# Antibody Fv substitutions against a Rhodobacterales DUF1127 domain-containing protein

Target, a DUF1127 domain-containing protein from Rhodobacterales: MATLTQTSPIAARPGRLNRITSDMRARFTRWQTYRRTFNELQALSGRELNDLGLSRSAIRSVALDAAYGHRD

Starting Fv, numbered sequentially along each chain: VH: EVQLVESGGGLVQPGGSLRLSCAASGFIDDYIDFHWVRQAPGKGLEWVASISTKDGSTYYADSVKGRFTISADTSKNTAYLQMNSLRAEDTAVYYCARNDEGEFSLFNDYFAYWGQGTLVTVSS VL: DIQMTQSPSSLSASVGDRVTITCRASQSISIFLAWYQQKPGKAPKLLIYSAKFLESGVPSRFSGSRSGTDFTLTISSLQPEDFATYYCQQSKSYPLTFGQGTKVEIK

The predicted pose of the binder on its target:
Amino acid sequence: MATLTQTSPIAARPGRLNRITSDMRARFTRWQTYRRTFNELQALSGRELNDLGLSRSAIRSVALDAAYGHRD
Amino acid sequence: EVQLVESGGGLVQPGGSLRLSCAASGFIDDYIDFHWVRQAPGKGLEWVASISTKDGSTYYADSVKGRFTISADTSKNTAYLQMNSLRAEDTAVYYCARNDEGEFSLFNDYFAYWGQGTLVTVSS
Amino acid sequence: DIQMTQSPSSLSASVGDRVTITCRASQSISIFLAWYQQKPGKAPKLLIYSAKFLESGVPSRFSGSRSGTDFTLTISSLQPEDFATYYCQQSKSYPLTFGQGTKVEIK
Repeated sequence: MATLTQTSPIAARPGRLNRITSDMRARFTRWQTYRRTFNELQALSGRELNDLGLSRSAIRSVALDAAYGHRD
Repeated sequence: EVQLVESGGGLVQPGGSLRLSCAASGFIDDYIDFHWVRQAPGKGLEWVASISTKDGSTYYADSVKGRFTISADTSKNTAYLQMNSLRAEDTAVYYCARNDEGEFSLFNDYFAYWGQGTLVTVSS
Repeated sequence: DIQMTQSPSSLSASVGDRVTITCRASQSISIFLAWYQQKPGKAPKLLIYSAKFLESGVPSRFSGSRSGTDFTLTISSLQPEDFATYYCQQSKSYPLTFGQGTKVEIK
């Protein structure tokens, strides 16, 4: 017999608390964009990087730009 | 199955208003950006507006700034484009578009998913 | 604003030909460029993102490359279904901008 475990519903977000949570989520998303971009570029072969006109030393700069370069 | 469906297009006189909707379904992430891109008949693609559902930031092309308002209702997974003070040059097919994985996507401002488009005609 | 200039504006080619379309950015956009295919009466379809990465389901005959602000879309062996208009789009900064398009016609 399966035990019924009640999962918490997603609570409605109050306006002020939603803004704070949204800010933290946006910061986490930026960091994840950095990591994913870095990892995908790092996995490229030397030939594939050459097709992009990138050296391996430029990967971090490109990943930072992807995550944080839309500052306006 | 991932789907974007635009609605609300039609014929309107100059100075008039229309409200476009883009209903999204089948997406895993509910924190995603919505984009509107338009194409005048026989012409190229023009970006119109974007909204980030993460923080509500909005962005507009200069050609529509002050006249168009993008918004989203995340509980309905739907974006809207309120178009006021319409001009003949706003005549176009309006596409709704989204990036690939919402808040986790690589390079958020490319358009992996597109709706079928809705035609807006501004004519006397 | 970043302007994207595509060339050529149109071309005709035979099935099996190697086709090259170029796109130049008016300033540096790093690798943040996408390529789209659009067939008449249809929405655009993403082919390539970040200058080189093939979108899922896109045939391997499509490829992308970058040298500075010059970007290239190559179709290694043109097929009848590749008759379409192709657009580049920079995703570096707002306002997001597209090239004017390149129409590819099959002889």

All structures and changes in binding reported here were predicted, and none was measured.

## CDR-H3 and surrounding loops

Heavy-chain D30G, D100F and E101Y, combined with light-chain F32Y, seemed in the prediction to hurt binding severely. The acidic heavy-chain residues had made no steady target contact, whereas light-chain F32 had rested against target D65 and A66. The mutant could not be placed reliably on the target, so the loss could not be traced to any one substitution. The starting design remained the parent.

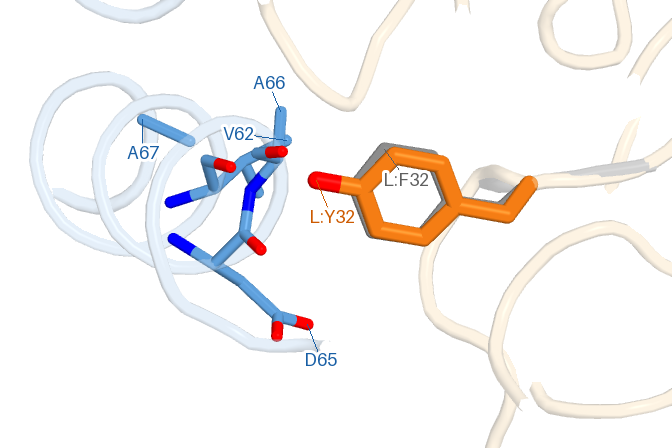
Light-chain F32Y overlaid on the parent's pose near target D65 and A66, with the old side chain gray, the new one orange and target residues blue. Only one of the repeated predictions is pictured each time, with dashes for its possible hydrogen bonds; some don't hold up in repeat predictions, and the text doesn't count them.

Per the model, light-chain F32H, K52R, F53K and K92L together probably impaired recognition greatly, and they were discarded. In the parent, light-chain K52 and K92 formed salt bridges with target D51 and D65, respectively, and F53 lay against target L41 and L44. No dependable pose emerged, but removing a charge beside an aspartate and adding one beside leucines were both plausible costs.

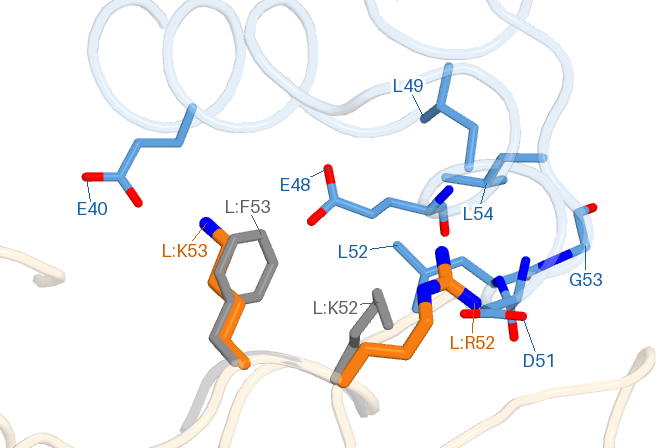
Light-chain K52R and F53K overlaid on the parent's pose near target E40, E48, D51 and L52.

With heavy-chain Y31D and F104V plus light-chain S30K, predicted binding went down, and the parent was kept. Heavy-chain Y31 had hydrogen-bonded to target R25, and F104 had leaned on target Q32 while its backbone bonded to R36. Light-chain S30 had only grazed target V62 and D65. Losing the aromatic rings may have mattered, although the mutant's pose was too uncertain to tell.

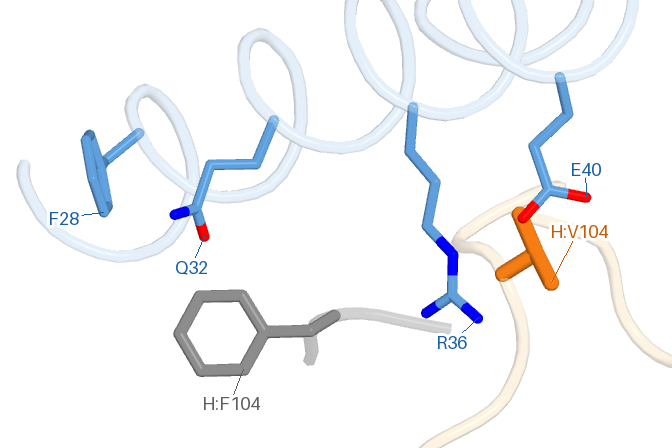
Heavy-chain F104V overlaid on the parent's pose near target Q32, R36 and E40.

Following heavy-chain D55E, S105E and F107S with light-chain K92R, the modelled complex was more stable, and this mutant became the parent. In a shifted pose, heavy-chain E105 formed a salt bridge with target R36 and hydrogen bonds with T33 and E40, where serine had scarcely reached the target. Light-chain R92 kept the bridge to target D65 and added a hydrogen bond to the H70 backbone. Heavy-chain S107 gave up the phenylalanine's contacts with target T37 and A66, and E55 only brushed target R30. The new polar contacts may have outweighed the lost packing, but no substitution was tested alone.

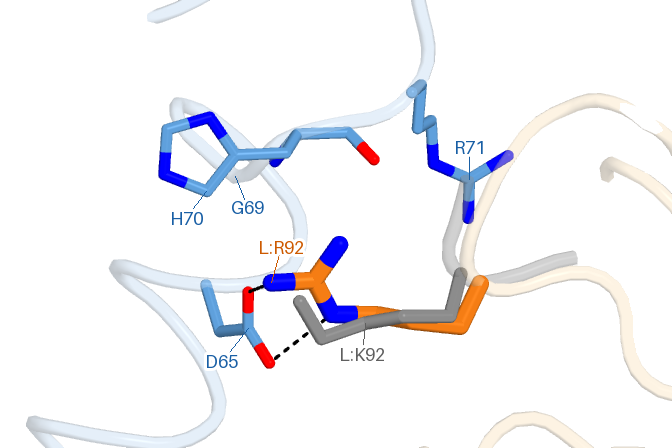
Light-chain K92R beside target D65, G69, H70 and R71.

## CDR-L2 and the acidic patch

Light-chain K52F alone appeared to weaken predicted binding sharply and was dropped. The lysine had lain along target E48, D51 and L52, pairing its charge with D51. The mutant had no trustworthy pose, but a rigid, uncharged ring presumably suited this acidic patch less well than a slender, flexible cation.

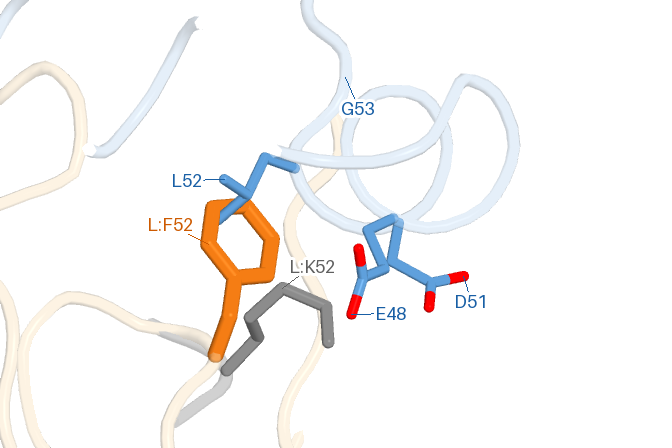
Light-chain K52F overlaid on the parent's pose near target E48, D51 and L52.

According to the model, light-chain K52Y, F53Y and R92L probably caused a large loss of recognition, and the parent stood. They removed the cations paired with target D51 and D65 and added a hydroxyl to the ring that had touched target L44 and L52. The new contacts could not be determined, although the result agreed with the poor showing of phenylalanine at light-chain position 52.

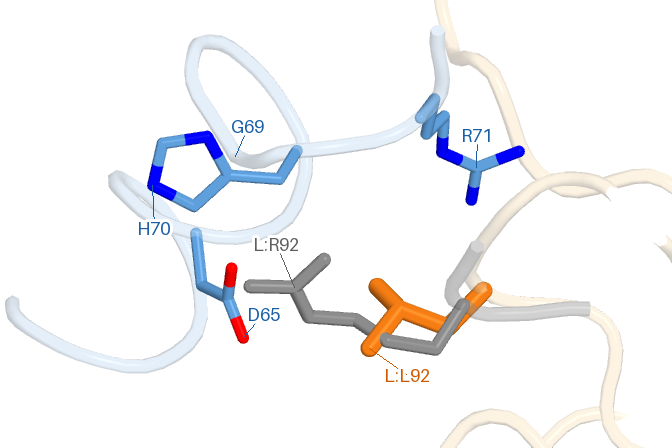
Light-chain R92L overlaid on the parent's pose near target D65, H70 and R71.

## CDR-H2 and CDR-H3

Predicted binding rose with heavy-chain Y59R, which was carried forward. Both tyrosine and arginine made only marginal contact with D72, the target's C-terminal residue, so direct contacts did not explain the gain. Longer-range attraction between arginine and this acidic end was a reasonable inference.

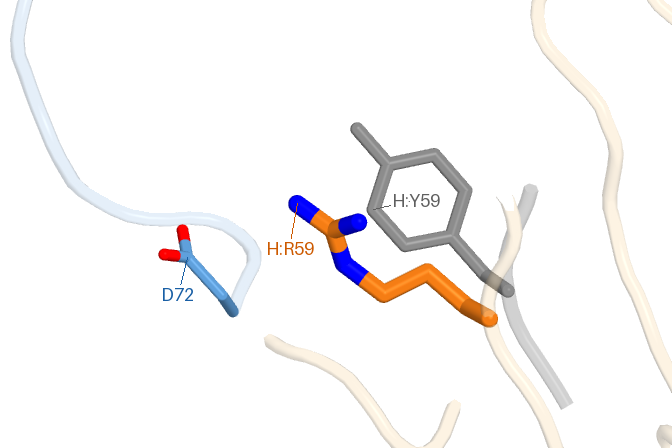
Heavy-chain Y59R beside target D72.

After heavy-chain E103Q and E105G with light-chain K52M and F53Y, the complex was predicted to be less stable, and the set was not retained. Heavy-chain G105 lost the glutamate's bonds to target T33, R36 and E40, and Q103 made no lasting contact. In the altered pose, light-chain M52 lay against target L44, E48 and L52 but no longer D51, while Y53 kept the contact with L44. Removing charges that complemented the target may have been responsible.

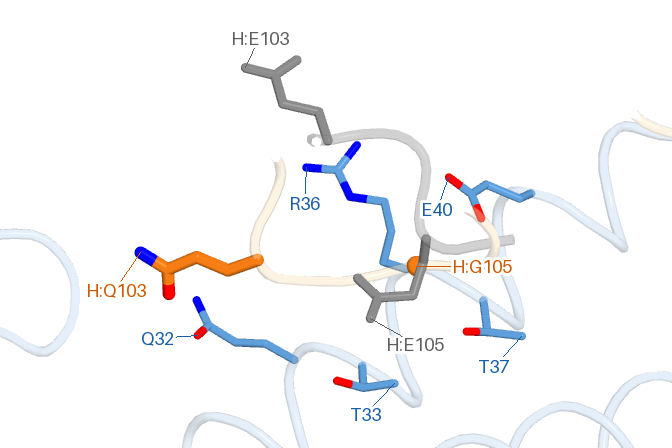
Heavy-chain E105G and E103Q near target T33, R36 and E40.

Heavy-chain F104H seemed to matter little for computed binding, and the parent was unchanged. Histidine lost the phenylalanine's contact with target E40, and heavy-chain E105 let go of target T33. Meanwhile, light-chain I31 reached target L41, Y49 hydrogen-bonded to target E40, and K52 formed a salt bridge with target D51. These gains may have offset the losses.

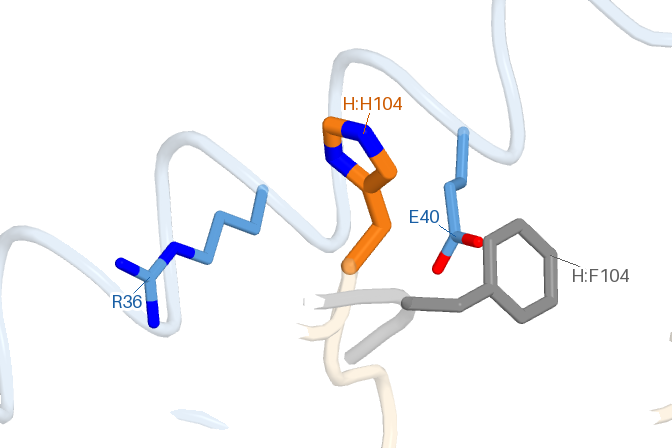
Heavy-chain F104H near target R36 and E40.

The model indicated that heavy-chain E55A probably impaired recognition, so the glutamate stayed. Neither residue at this CDR-H2 position touched the target consistently. The pose moved, but the contacts gained and lost resembled those of the neutral heavy-chain F104H mutant and offered little explanation. Weaker attraction to nearby target R30 was one possibility.

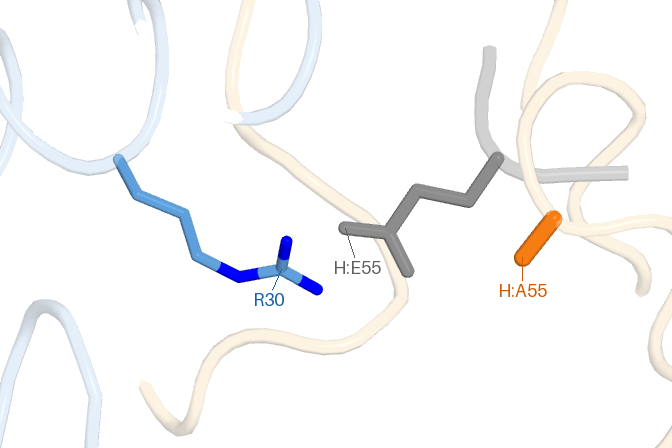
Heavy-chain E55A near target R30.

## The light chain and the CDR-H3 tip

With light-chain K52R, predicted binding fell steeply, and lysine was retained. Arginine formed a salt bridge with target E48 and still touched L52, but lost contact with D51. The pose shifted, and heavy-chain E105 lost its bonds to target T33 and R36. Positive charge alone was evidently insufficient at light-chain position 52, where the size and shape of lysine also appeared to matter.

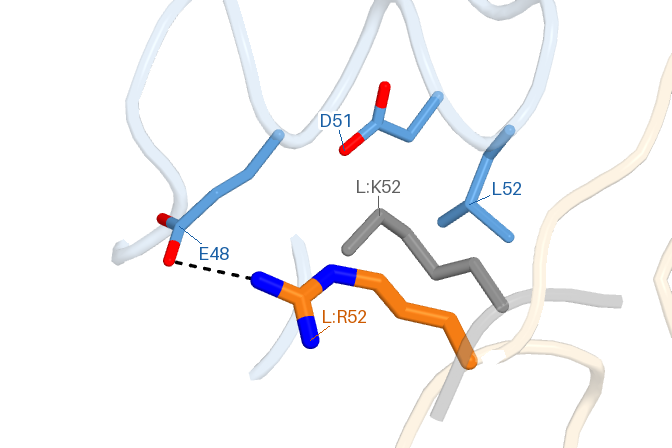
Light-chain K52R beside target E48, D51 and L52.

Following heavy-chain R59Y and F104A with light-chain S30T and L96Y, the modelled complex was far less stable, and the mutant was set aside. Light-chain T30 gained a hydrogen bond to target D65, but the other new side chains made no sustained contact. In the rearranged complex, heavy-chain E105 also lost packing against target T33 and R36. Reversing the favorable heavy-chain Y59R substitution probably contributed.

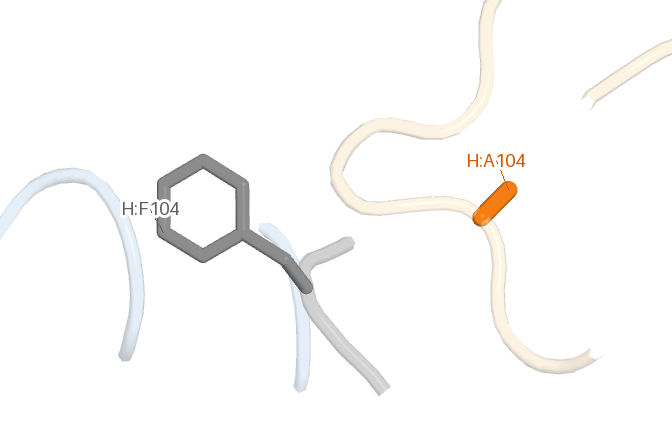
Heavy-chain F104A, with the parent overlaid on the mutant's pose and no target residue close enough to be drawn.

Heavy-chain F104Y and L106F with light-chain I31T and R92H appeared highly damaging to predicted binding and were not adopted. In the parent, heavy-chain F104 touched target E40, and L106 sat against E40 and L41. Light-chain I31 met the nonpolar target residues L52, L54 and V62, while R92 engaged D65 and H70. No pose was reliable, but the smaller, polar threonine and the mostly neutral histidine were plausible mismatches for those surfaces.

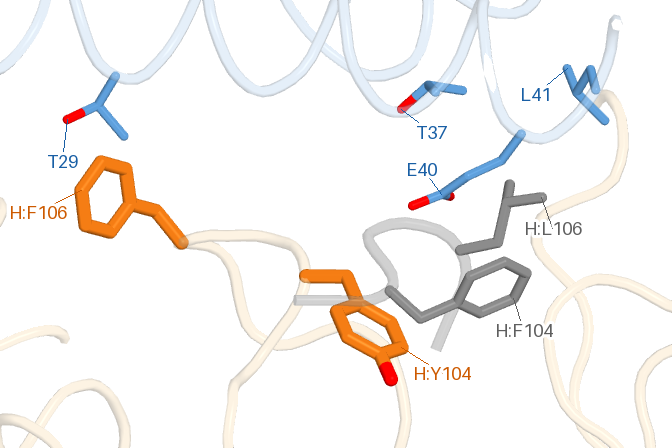
Heavy-chain L106F and F104Y overlaid on the parent's pose near target T37, E40 and L41.

Per the model, heavy-chain L106Y with light-chain F32L and Y49I probably enhanced recognition, and this mutant became the parent. Heavy-chain Y106 left target L41 to lie against T33 and R36, hydrogen-bonding to R36 and E40. A ring bearing a hydroxyl seemed well suited to this polar helical face. Light-chain L32 kept target A66 but not D65, and framework position 49 had no steady contact before or after. As the pose shifted, heavy-chain S107 replaced E105 in bonding to target T33, and heavy-chain D29 paired with target R25. The individual contributions were not separated.

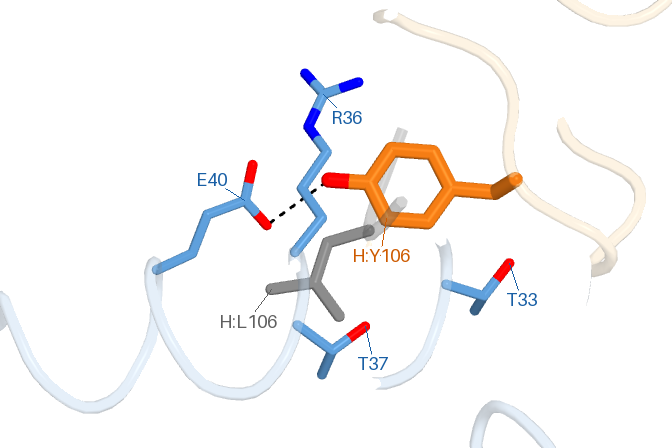
Heavy-chain L106Y near target T33, R36 and E40, with the parent overlaid on the mutant's pose.

Computed binding dropped markedly with heavy-chain Y106W and D109N plus light-chain S30T and S91T, so the parent was kept. Heavy-chain W106 rested on target T37, E40 and L41 without the tyrosine's hydrogen bonds, and S107 lost its bonds to target T33 and R71. Heavy-chain N109 and light-chain T91 lost faint contacts with target R71. Light-chain T30 again bonded to target D65, which apparently could not compensate for the disrupted CDR-H3 network.

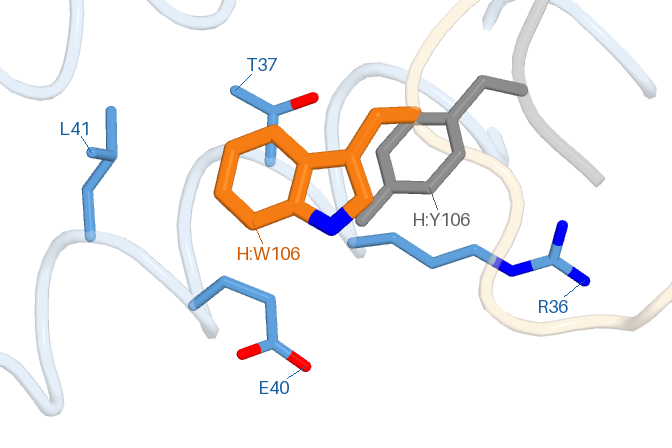
Heavy-chain Y106W near target R36, T37, E40 and L41, with the parent overlaid on the mutant's pose.

## CDR-L1 and CDR-L3

After light-chain S30F, I31R and S93R, the complex was predicted to be much less stable, and none was carried forward. Light-chain S30 had skimmed target V62 and D65, I31 had nestled against target L41 and V62, and S93 had touched target R71. The mutant's placement was uncertain, but arginines facing a hydrophobic patch and another arginine would both be expected to be unfavorable.

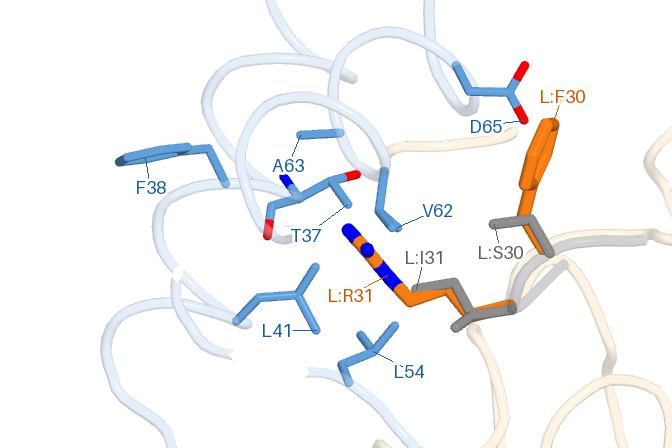
Light-chain I31R and S30F overlaid on the parent's pose near target L41, L54, V62 and D65.

Light-chain S30K alone seemed to hurt predicted binding greatly and was discarded. Lysine lay against target D65, which serine had only brushed, but formed no salt bridge. Heavy-chain Y106 lost contact with target T33, and S107 lost its backbone bond to target R71. A longer side chain here may have disturbed the seating of the Fv, although these modest changes did not fully explain so large a loss.

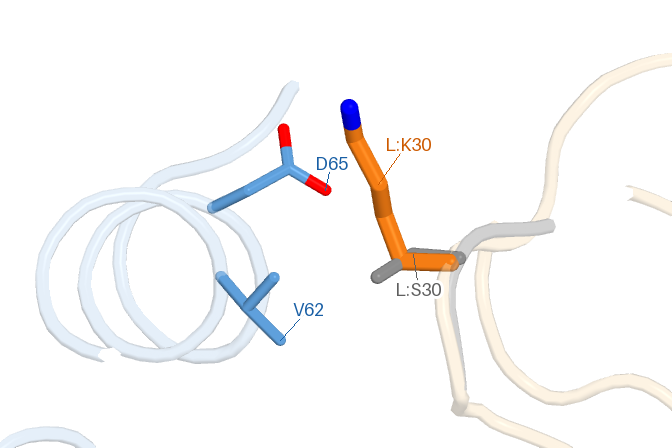
Light-chain S30K beside target V62 and D65.

## The interface as a whole

The best design carried heavy-chain D55E, Y59R, S105E, L106Y and F107S with light-chain F32L, Y49I and K92R. It was predicted to bind far better than the starting Fv, and its interface was modelled with confidence.

Final Fv: VH: EVQLVESGGGLVQPGGSLRLSCAASGFIDDYIDFHWVRQAPGKGLEWVASISTKEGSTRYADSVKGRFTISADTSKNTAYLQMNSLRAEDTAVYYCARNDEGEFEYSNDYFAYWGQGTLVTVSS VL: DIQMTQSPSSLSASVGDRVTITCRASQSISILLAWYQQKPGKAPKLLIISAKFLESGVPSRFSGSRSGTDFTLTISSLQPEDFATYYCQQSRSYPLTFGQGTKVEIK

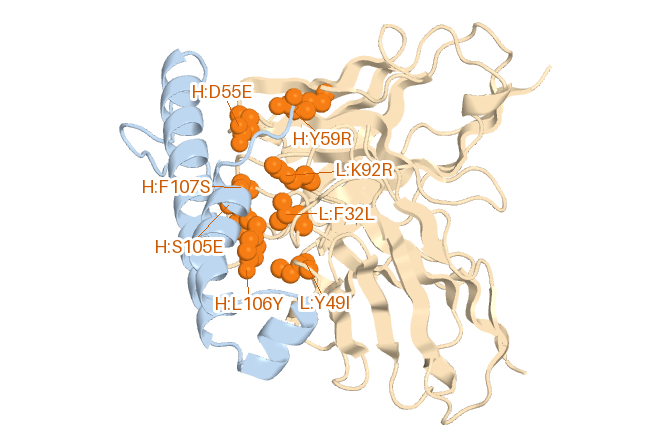
The final complex, with the target pale blue, the binder pale orange and side chains that differ from the start shown as orange spheres.

On the heavy chain, the predictions favored complementary charges around a hydrogen-bonding CDR-H3. In the final model, heavy-chain D29, E55 and R59 formed salt bridges with target R25, R30 and D72, respectively, and single substitutions supported the choices at 55 and 59. Heavy-chain Y106 bonded to target R36 and E40, with the small, polar S107 engaging target T33 and R71, although both arrived alongside other changes. Heavy-chain position 104 tolerated histidine.

On the light chain, they favored lysine specifically at 52, facing target E48 and D51, and a cation at 92 for target D65, with arginine also reaching the H70 backbone. Nonpolar light-chain I31, L32 and F53 covered target L41, L44, V62 and A66, while framework R66 bonded to the target backbone from D51 to G53.

The clearest things to avoid were phenylalanine or arginine at light-chain 52, lysine at light-chain 30 and alanine at heavy-chain 55. Combined mutants also argued, less directly, against polar residues at light-chain 31, loss of charge at light-chain 92 and tryptophan at heavy-chain 106. A new local contact was no guarantee of better predicted binding when contacts elsewhere were lost.